Designing an antibody against an HTH HARE-type domain

An arginine on one of the target's helices sits among several light-chain side chains, at one end of a site that also holds small helical residues and a further cluster of arginines. The target is an HTH HARE-type domain-containing protein from Sphingomonas sp. Leaf208, and the binder is an antibody Fv. All structures and effects described here are computed, and none is confirmed by experiment.

Target sequence: MLDGCGTDNRNDLLIIAIEALLESGKYTGRDIVSAAVALGFKASHAGAILNANRGGNPARHRWQRGVEGVYYLHPVKMAA

Starting design: VH: QVQLLESGAELARPGASVKLSCKASGYTFTDYSIQWVRQRPGQGLEWIGAIEPQYGRPRYSQKFKGKATLTADTSSSTASMQLSSLASEDSAVYYCARDNDEDNYWGQGTSVTVSS VL: DIQMTQSPSSLSASLGGKVTITCKANQDILDGVAWYQHKPGKGPRLLIYYEPRRASGISSRFSGSGSGRDYSFSISNLEPEDAATYYCLQTLDPHETFGGGTKLEIK

Predicted structure:
Amino acid sequence: MLDGCGTDNRNDLLIIAIEALLESGKYTGRDIVSAAVALGFKASHAGAILNANRGGNPARHRWQRGVEGVYYLHPVKMAA
Amino acid sequence: QVQLLESGAELARPGASVKLSCKASGYTFTDYSIQWVRQRPGQGLEWIGAIEPQYGRPRYSQKFKGKATLTADTSSSTASMQLSSLASEDSAVYYCARDNDEDNYWGQGTSVTVSS
Amino acid sequence: DIQMTQSPSSLSASLGGKVTITCKANQDILDGVAWYQHKPGKGPRLLIYYEPRRASGISSRFSGSGSGRDYSFSISNLEPEDAATYYCLQTLDPHETFGGGTKLEIK
Repeated sequence: MLDGCGTDNRNDLLIIAIEALLESGKYTGRDIVSAAVALGFKASHAGAILNANRGGNPARHRWQRGVEGVYYLHPVKMAA
Repeated sequence: QVQLLESGAELARPGASVKLSCKASGYTFTDYSIQWVRQRPGQGLEWIGAIEPQYGRPRYSQKFKGKATLTADTSSSTASMQLSSLASEDSAVYYCARDNDEDNYWGQGTSVTVSS
Repeated sequence: DIQMTQSPSSLSASLGGKVTITCKANQDILDGVAWYQHKPGKGPRLLIYYEPRRASGISSRFSGSGSGRDYSFSISNLEPEDAATYYCLQTLDPHETFGGGTKLEIK
């Protein structure tokens, strides 16, 4: 179960779950939050994590919201 | 300080086009999307669309598809919205904002008046 | 398209009081709601996102709650500067949608 994790641990678990989902394809916010709720997370928490890690800078952001609101992972880059 | 500076007021005839700009400063422009919202006189707020500046990828509300065209110029840190086939119902104040649900960085608004 | 039905469309309230505004979506929006304040001559101002989160610098007098299709926003200890129009916005689907707005007057 995900119970007993601290707030930071649940944030990390959400990030891992979202990244795992986005490795398989591109998804809307509805798809992603629905999947997180199915795993036992609150919808508002999943939405907040999705928003907080969204952006155009692959060094700072894990994913981006693109055309038609479909989320995608940034391409993997080698650290310099 | 994060700032979004919108272009000046526009007066246009029906059927014309106008291009509104939103110049960003105080942050890395490509880090966040820019959204656009309007308010017609006596009406509520309407969400128009947003653009991802890194790759120039817009998204639109259904109402504004074909009416609004969103672009971004990363070299000048400027987002733009072109409004085409203007009609009187397009008379409004148009706002740009950084698209981040956690903070409040909005332009001052650009008035567009369409008169016959 | 998701529709947001906001009520009431206007209301008056006294200083120091409390008001509650509601938004109902025509489908489940999975807590994807934000609340904005808008005053004439200024850009909109984000107050609440992904309840119970408040935007930076926003007083705890502003609060949001709800789930599914039904969402509420409240202002406590009303102050003169709270006179404004308030909007919900659904942010779940890529075609974001404002509610119709609620004009608050402080008497």

Binder residues are marked HC (heavy chain) or LC (light chain) and numbered sequentially along each chain. Unmarked residues belong to the target.

The first variant combines LC Leu30→Arg and LC Tyr50→Asn. The leucine rests against Arg30, Val33 and Ser34, while the tyrosine covers Ser44, Gly47 and Ala48. Predicted affinity falls sharply from the starting level. No reliable pose emerges, but a positive charge beside Arg30 and the loss of a broad ring are both plausible causes.

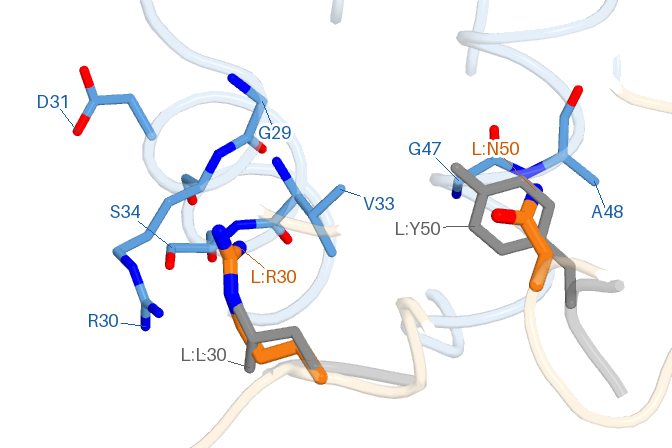
LC Leu30→Arg and LC Tyr50→Asn on the earlier pose, with old side chains gray, new ones orange, and target residues including Arg30, Val33 and Ala48 blue. Each close-up shows one of several predicted models, with close polar atoms joined by dashes; the text goes by what most predictions agree on, which may be fewer bonds.

HC Tyr32→Ala removes a ring that touches His61, and LC Tyr50→Asp replaces the one over Gly47 and Ala48. The pair ranks far worse and cannot be placed with confidence. These short side chains probably cannot cover the surface that the rings do.

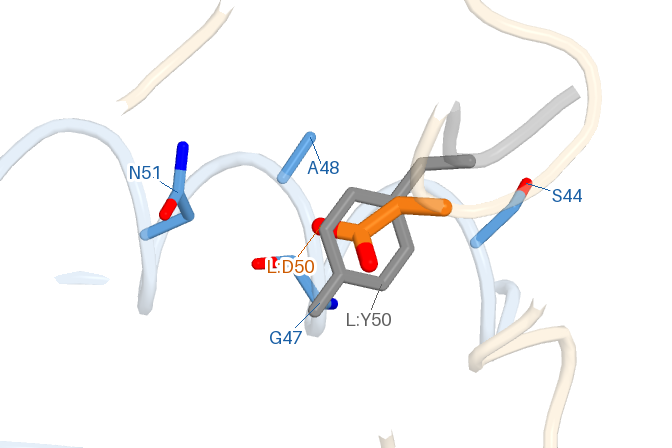
LC Tyr50→Asp on the earlier pose, beside Ser44, Gly47, Ala48 and Asn51.

HC Thr30→Ser alters a residue that grazes Gly56, and comes with LC Leu92→Phe, where the leucine leans on Arg30. This is expected to hurt badly. Both new residues keep those contacts, but backbone hydrogen bonds from LC Asp28 to Arg30 and LC Asp93 to Arg65 disappear. The bulkier ring may displace nearby loops.

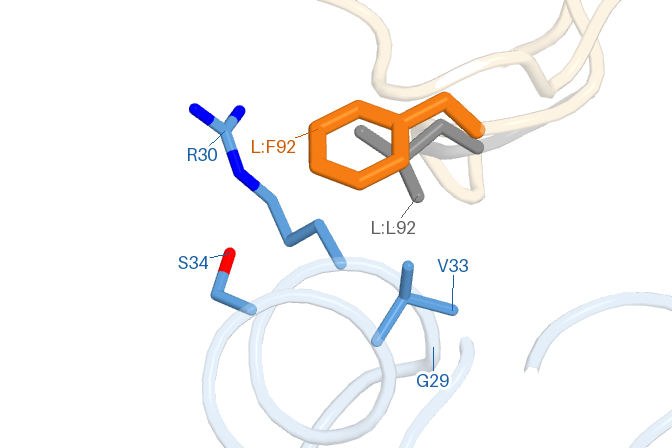
LC Leu92→Phe with Gly29, Arg30, Val33 and Ser34.

Another variant joins HC Asp31→Gln to LC Leu30→Thr, which replaces the leucine against Arg30 and Val33. The aspartate forms a salt bridge with Arg60, hydrogen-bonds to Asn57, touches His61 and bonds backbone to backbone with Gly56. The variant ranks far worse. It has no dependable pose, though lost charge pairing and reduced hydrophobic contact could both contribute.

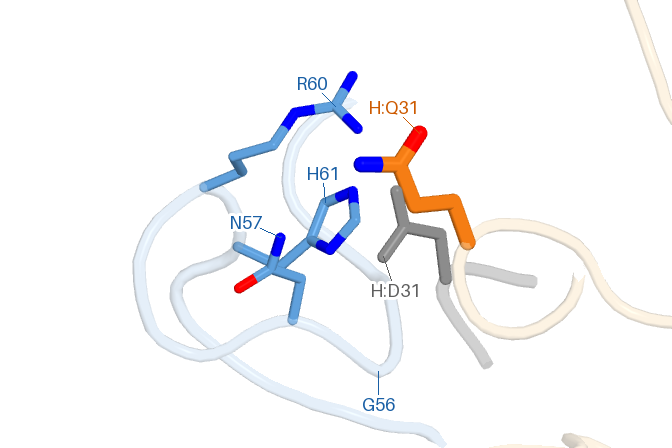
HC Asp31→Gln on the earlier pose, near Gly56, Asn57, Arg60 and His61.

LC Leu30→Ile and LC Leu92→Phe change both leucines that touch Arg30. Predicted affinity falls steeply, and the binder's placement becomes uncertain. Since both replacements are hydrophobic, shape seems to matter here as well.

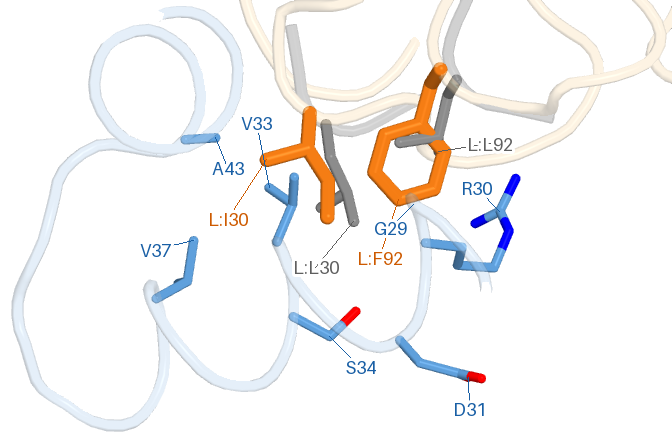
LC Leu30→Ile and LC Leu92→Phe on the earlier pose, around Arg30, Val33 and Ser34.

HC Asp31→Leu replaces the partner of Arg60, and HC Asp101→Thr changes a residue lying against Asn51. Together they rank far worse. The leucine touches Gly56 and Asn57 without the salt bridge or hydrogen bonds, and the threonine hardly reaches Asn51. The missing polar contacts are the likely cost.

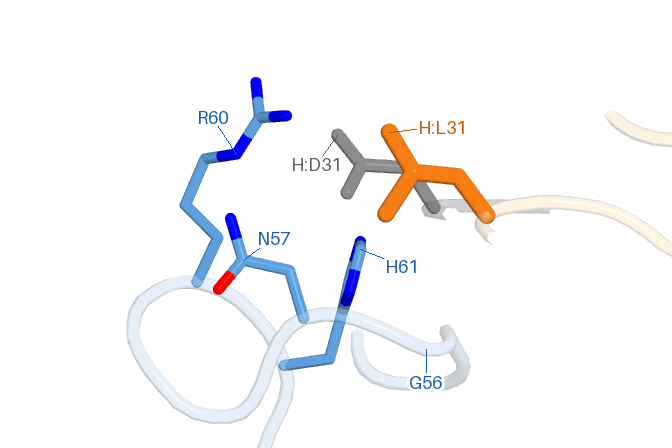
HC Asp31→Leu beside Gly56, Asn57, Arg60 and His61.

LC Asp31→Asn changes a residue that touches Ala43 and Ser44 and hydrogen-bonds to the Ser44 backbone. With it comes LC Arg53→Leu, at a contact with Ala48. Predicted affinity holds about level, and the starting design stays. Both replacements keep their packing although the hydrogen bond goes, suggesting that neither charge is essential.

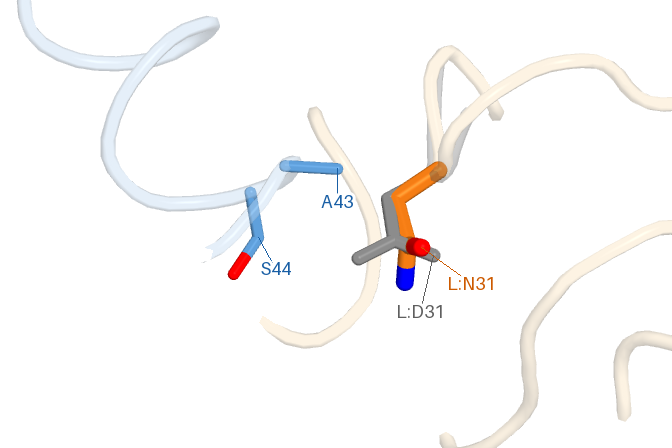
LC Asp31→Asn with Ala43 and Ser44.

HC Asp101→Ser changes the residue against Asn51, while LC Glu96→Tyr replaces a salt-bridge partner of Arg65. The variant ranks better and becomes the best design so far, so both substitutions carry forward. The serine hydrogen-bonds to Asn51, and the tyrosine both lies against Arg65 and hydrogen-bonds to it. HC Asp99 gains a salt bridge to Arg65, while LC Asp93 lets go of Arg30 and Arg65. The benefit may come from adding packing while keeping Arg65 paired with an acid, but neither substitution is tested alone.

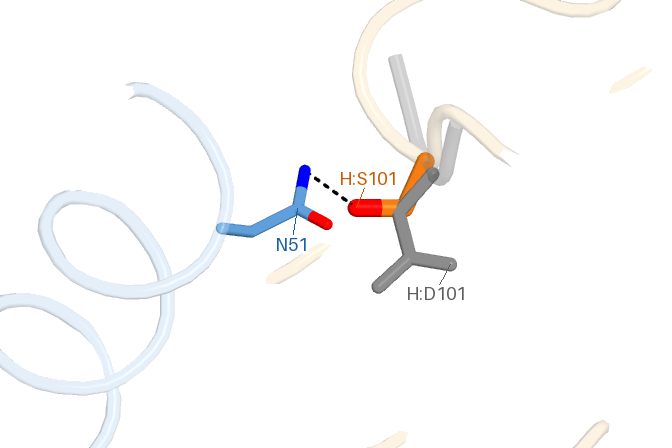
HC Asp101→Ser beside Asn51.

On this background, HC Asp31→Glu lengthens the acid facing Arg60, and LC Tyr96→Phe removes the hydroxyl from the ring at Arg65. The ranking barely moves, and neither is kept. Glutamate preserves the salt bridge and hydrogen-bonds to Asn57, whereas phenylalanine only brushes Arg65. A new salt bridge from HC Glu52 to Arg65 may offset that loss.

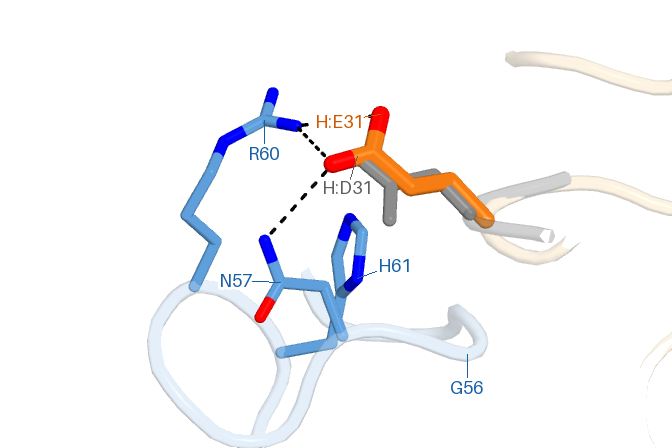
HC Asp31→Glu with Gly56, Asn57, Arg60 and His61.

HC Asn100→Tyr enlarges a residue that skims Asn51, and LC Tyr50→Asn shrinks one spanning Ser44, Gly47, Ala48 and Asn51. The combination is expected to hurt greatly, and it yields no trustworthy pose. Every variant lacking LC Tyr50 fares this way, which points to the ring, although each carries a second change.

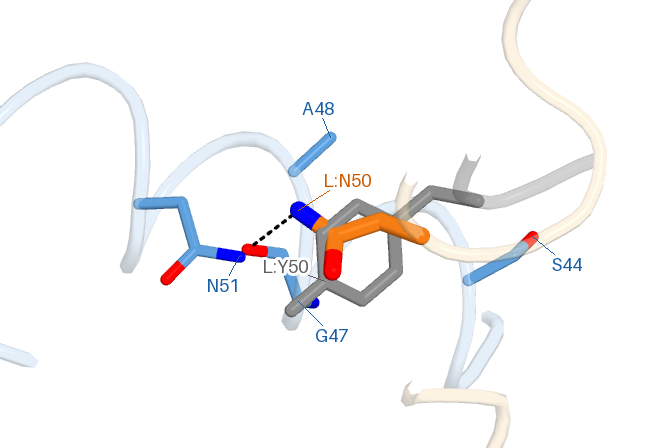
LC Tyr50→Asn beside Ser44, Gly47, Ala48 and Asn51.

HC Pro58→Ala, at a position with no lasting target contact, accompanies HC Ser101→Thr, at the hydrogen bond to Asn51. Predicted affinity is essentially unchanged, and the best design so far stands. The alanine stays clear of the target, and the threonine touches Asn51 without bonding to it, so that hydrogen bond appears dispensable.

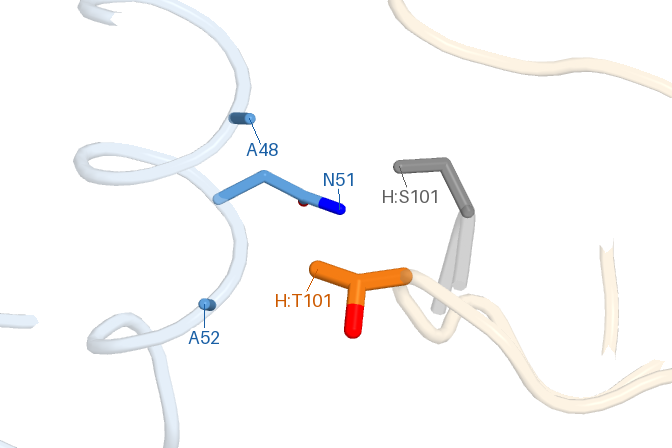
HC Ser101→Thr with Ala48, Asn51 and Ala52.

LC Asp93→Glu and LC His95→Pro alter loop residues that make no consistent target contact in the best design so far. Predicted affinity rises, and both are kept. The glutamate forms a salt bridge with Arg30, plausibly through its longer reach. The proline stays off the target but may stiffen the loop. HC Arg59 also no longer sits close to the like charge of Arg65, so several effects may share the credit.

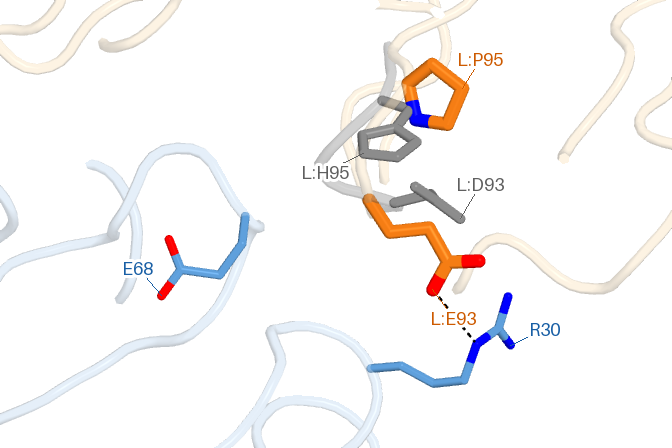
LC Asp93→Glu and LC His95→Pro with Arg30 and Glu68.

HC Asp31→Ser removes the acid paired with Arg60, while HC Gln35→Asp puts one where glutamine just reaches Arg65. This ranks worse than the best design so far. Serine keeps the backbone bond to Gly56 but loses Arg60 and His61. The new aspartate finds no stable partner, so it probably offers nothing in return.

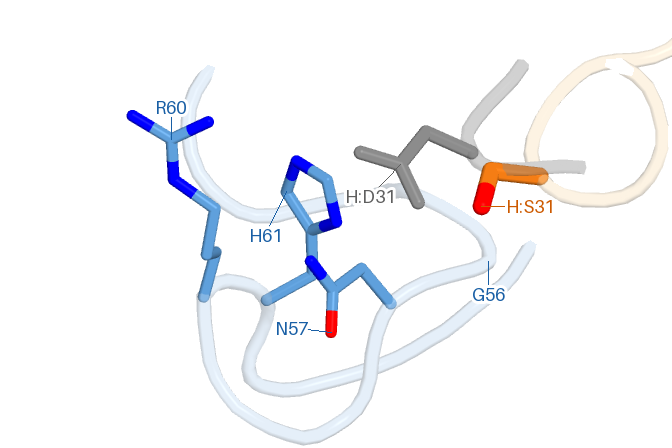
HC Asp31→Ser near Gly56, Asn57, Arg60 and His61.

The same HC Asp31→Ser substitution opposite Arg60 is next paired with LC Leu30→Ile, at the contact with Arg30 and Val33. Predicted affinity falls a long way. Isoleucine keeps those neighbours, but the binder shifts, the Arg60 salt bridge is absent and HC Tyr32 leaves His61. Disturbing both ends of the interface may compound the damage.

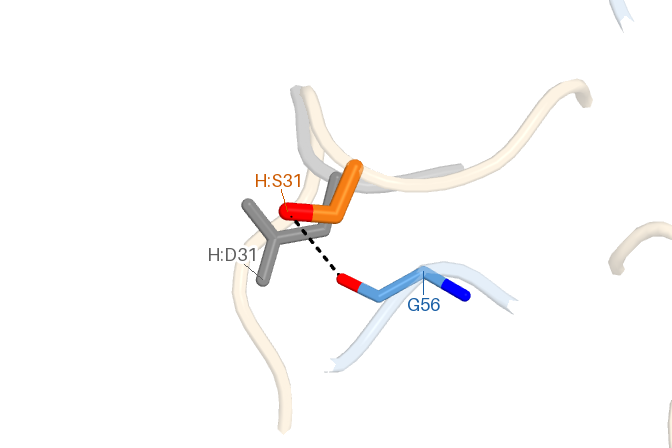
HC Asp31→Ser beside Gly56, with the old binder laid onto the new pose.

HC Asp31→Gln changes the partner of Gly56, Arg60 and His61, and HC Ser101→Gly trims a residue now only lightly touching Asn51 and Arg54. The result ranks far worse. Glutamine and glycine make backbone hydrogen bonds to Gln64 and Asn51 respectively, but these apparently cannot replace the lost hold on Arg60 and His61.

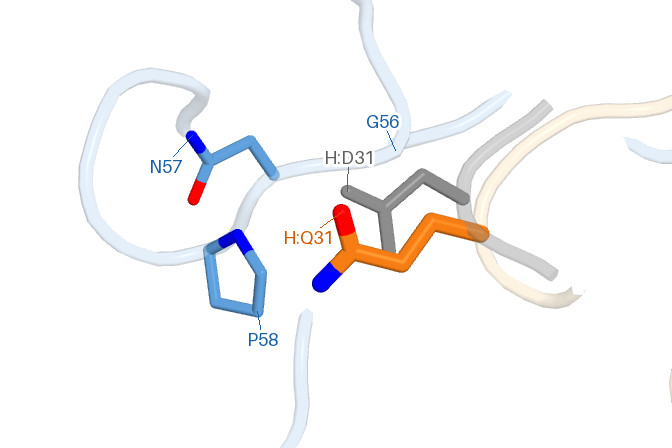
HC Asp31→Gln near Gly56, Asn57 and Pro58, with the old binder laid onto the new pose.

HC Asn100→Ile replaces a residue in marginal contact with Asn51 and Arg54, and LC Arg53→Pro one resting on Ala48. These substitutions are expected to hurt. Neither new residue engages the target, and LC Tyr50 loses contact with Asn51. Proline may distort its loop, though the isoleucine could also be responsible.

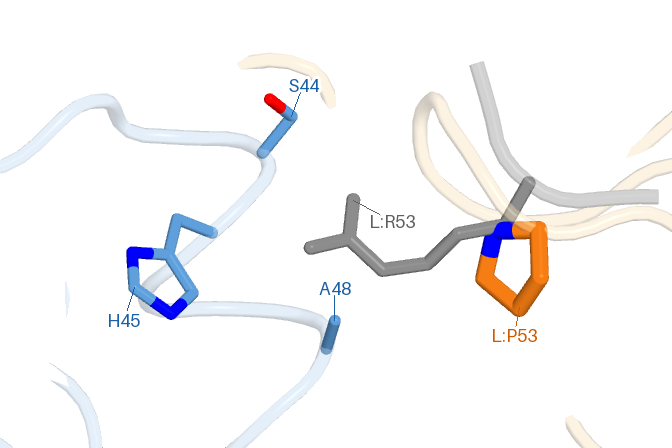
LC Arg53→Pro with Ser44, His45 and Ala48.

The best design overall carries HC Asp101→Ser, LC Asp93→Glu, LC His95→Pro and LC Glu96→Tyr. It ranks better than the start, and its interface is predicted with confidence.

Final design: VH: QVQLLESGAELARPGASVKLSCKASGYTFTDYSIQWVRQRPGQGLEWIGAIEPQYGRPRYSQKFKGKATLTADTSSSTASMQLSSLASEDSAVYYCARDNSEDNYWGQGTSVTVSS VL: DIQMTQSPSSLSASLGGKVTITCKANQDILDGVAWYQHKPGKGPRLLIYYEPRRASGISSRFSGSGSGRDYSFSISNLEPEDAATYYCLQTLEPPYTFGGGTKLEIK

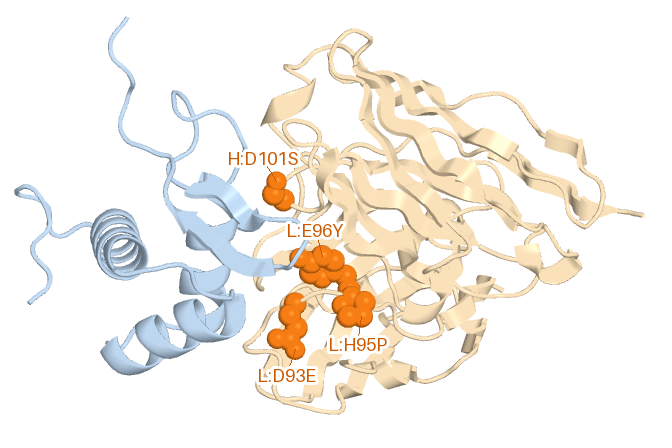
The final complex, with the target pale blue, the binder pale orange and the substituted side chains as orange spheres.

The predictions favor a binder that meets this target's arginines with well-placed acids: aspartate or glutamate at HC 31 for Arg60, HC Asp99 for Arg54 and LC Glu93 for Arg30, the last alongside LC Pro95. They also favor tyrosines at LC 50 over the small residues around Gly47, at HC 32 against His61 and at LC 96 beside Arg65. Leucines at LC 30 and LC 92 suit the surface around Arg30, and serine or threonine at HC 101 suits Asn51.

Because the substitutions come in pairs, these preferences remain inferences. The changes the predictions most consistently disfavor are a neutral residue at HC 31, a short polar residue at LC 50, and replacement of either leucine beside Arg30, even by another hydrophobic side chain.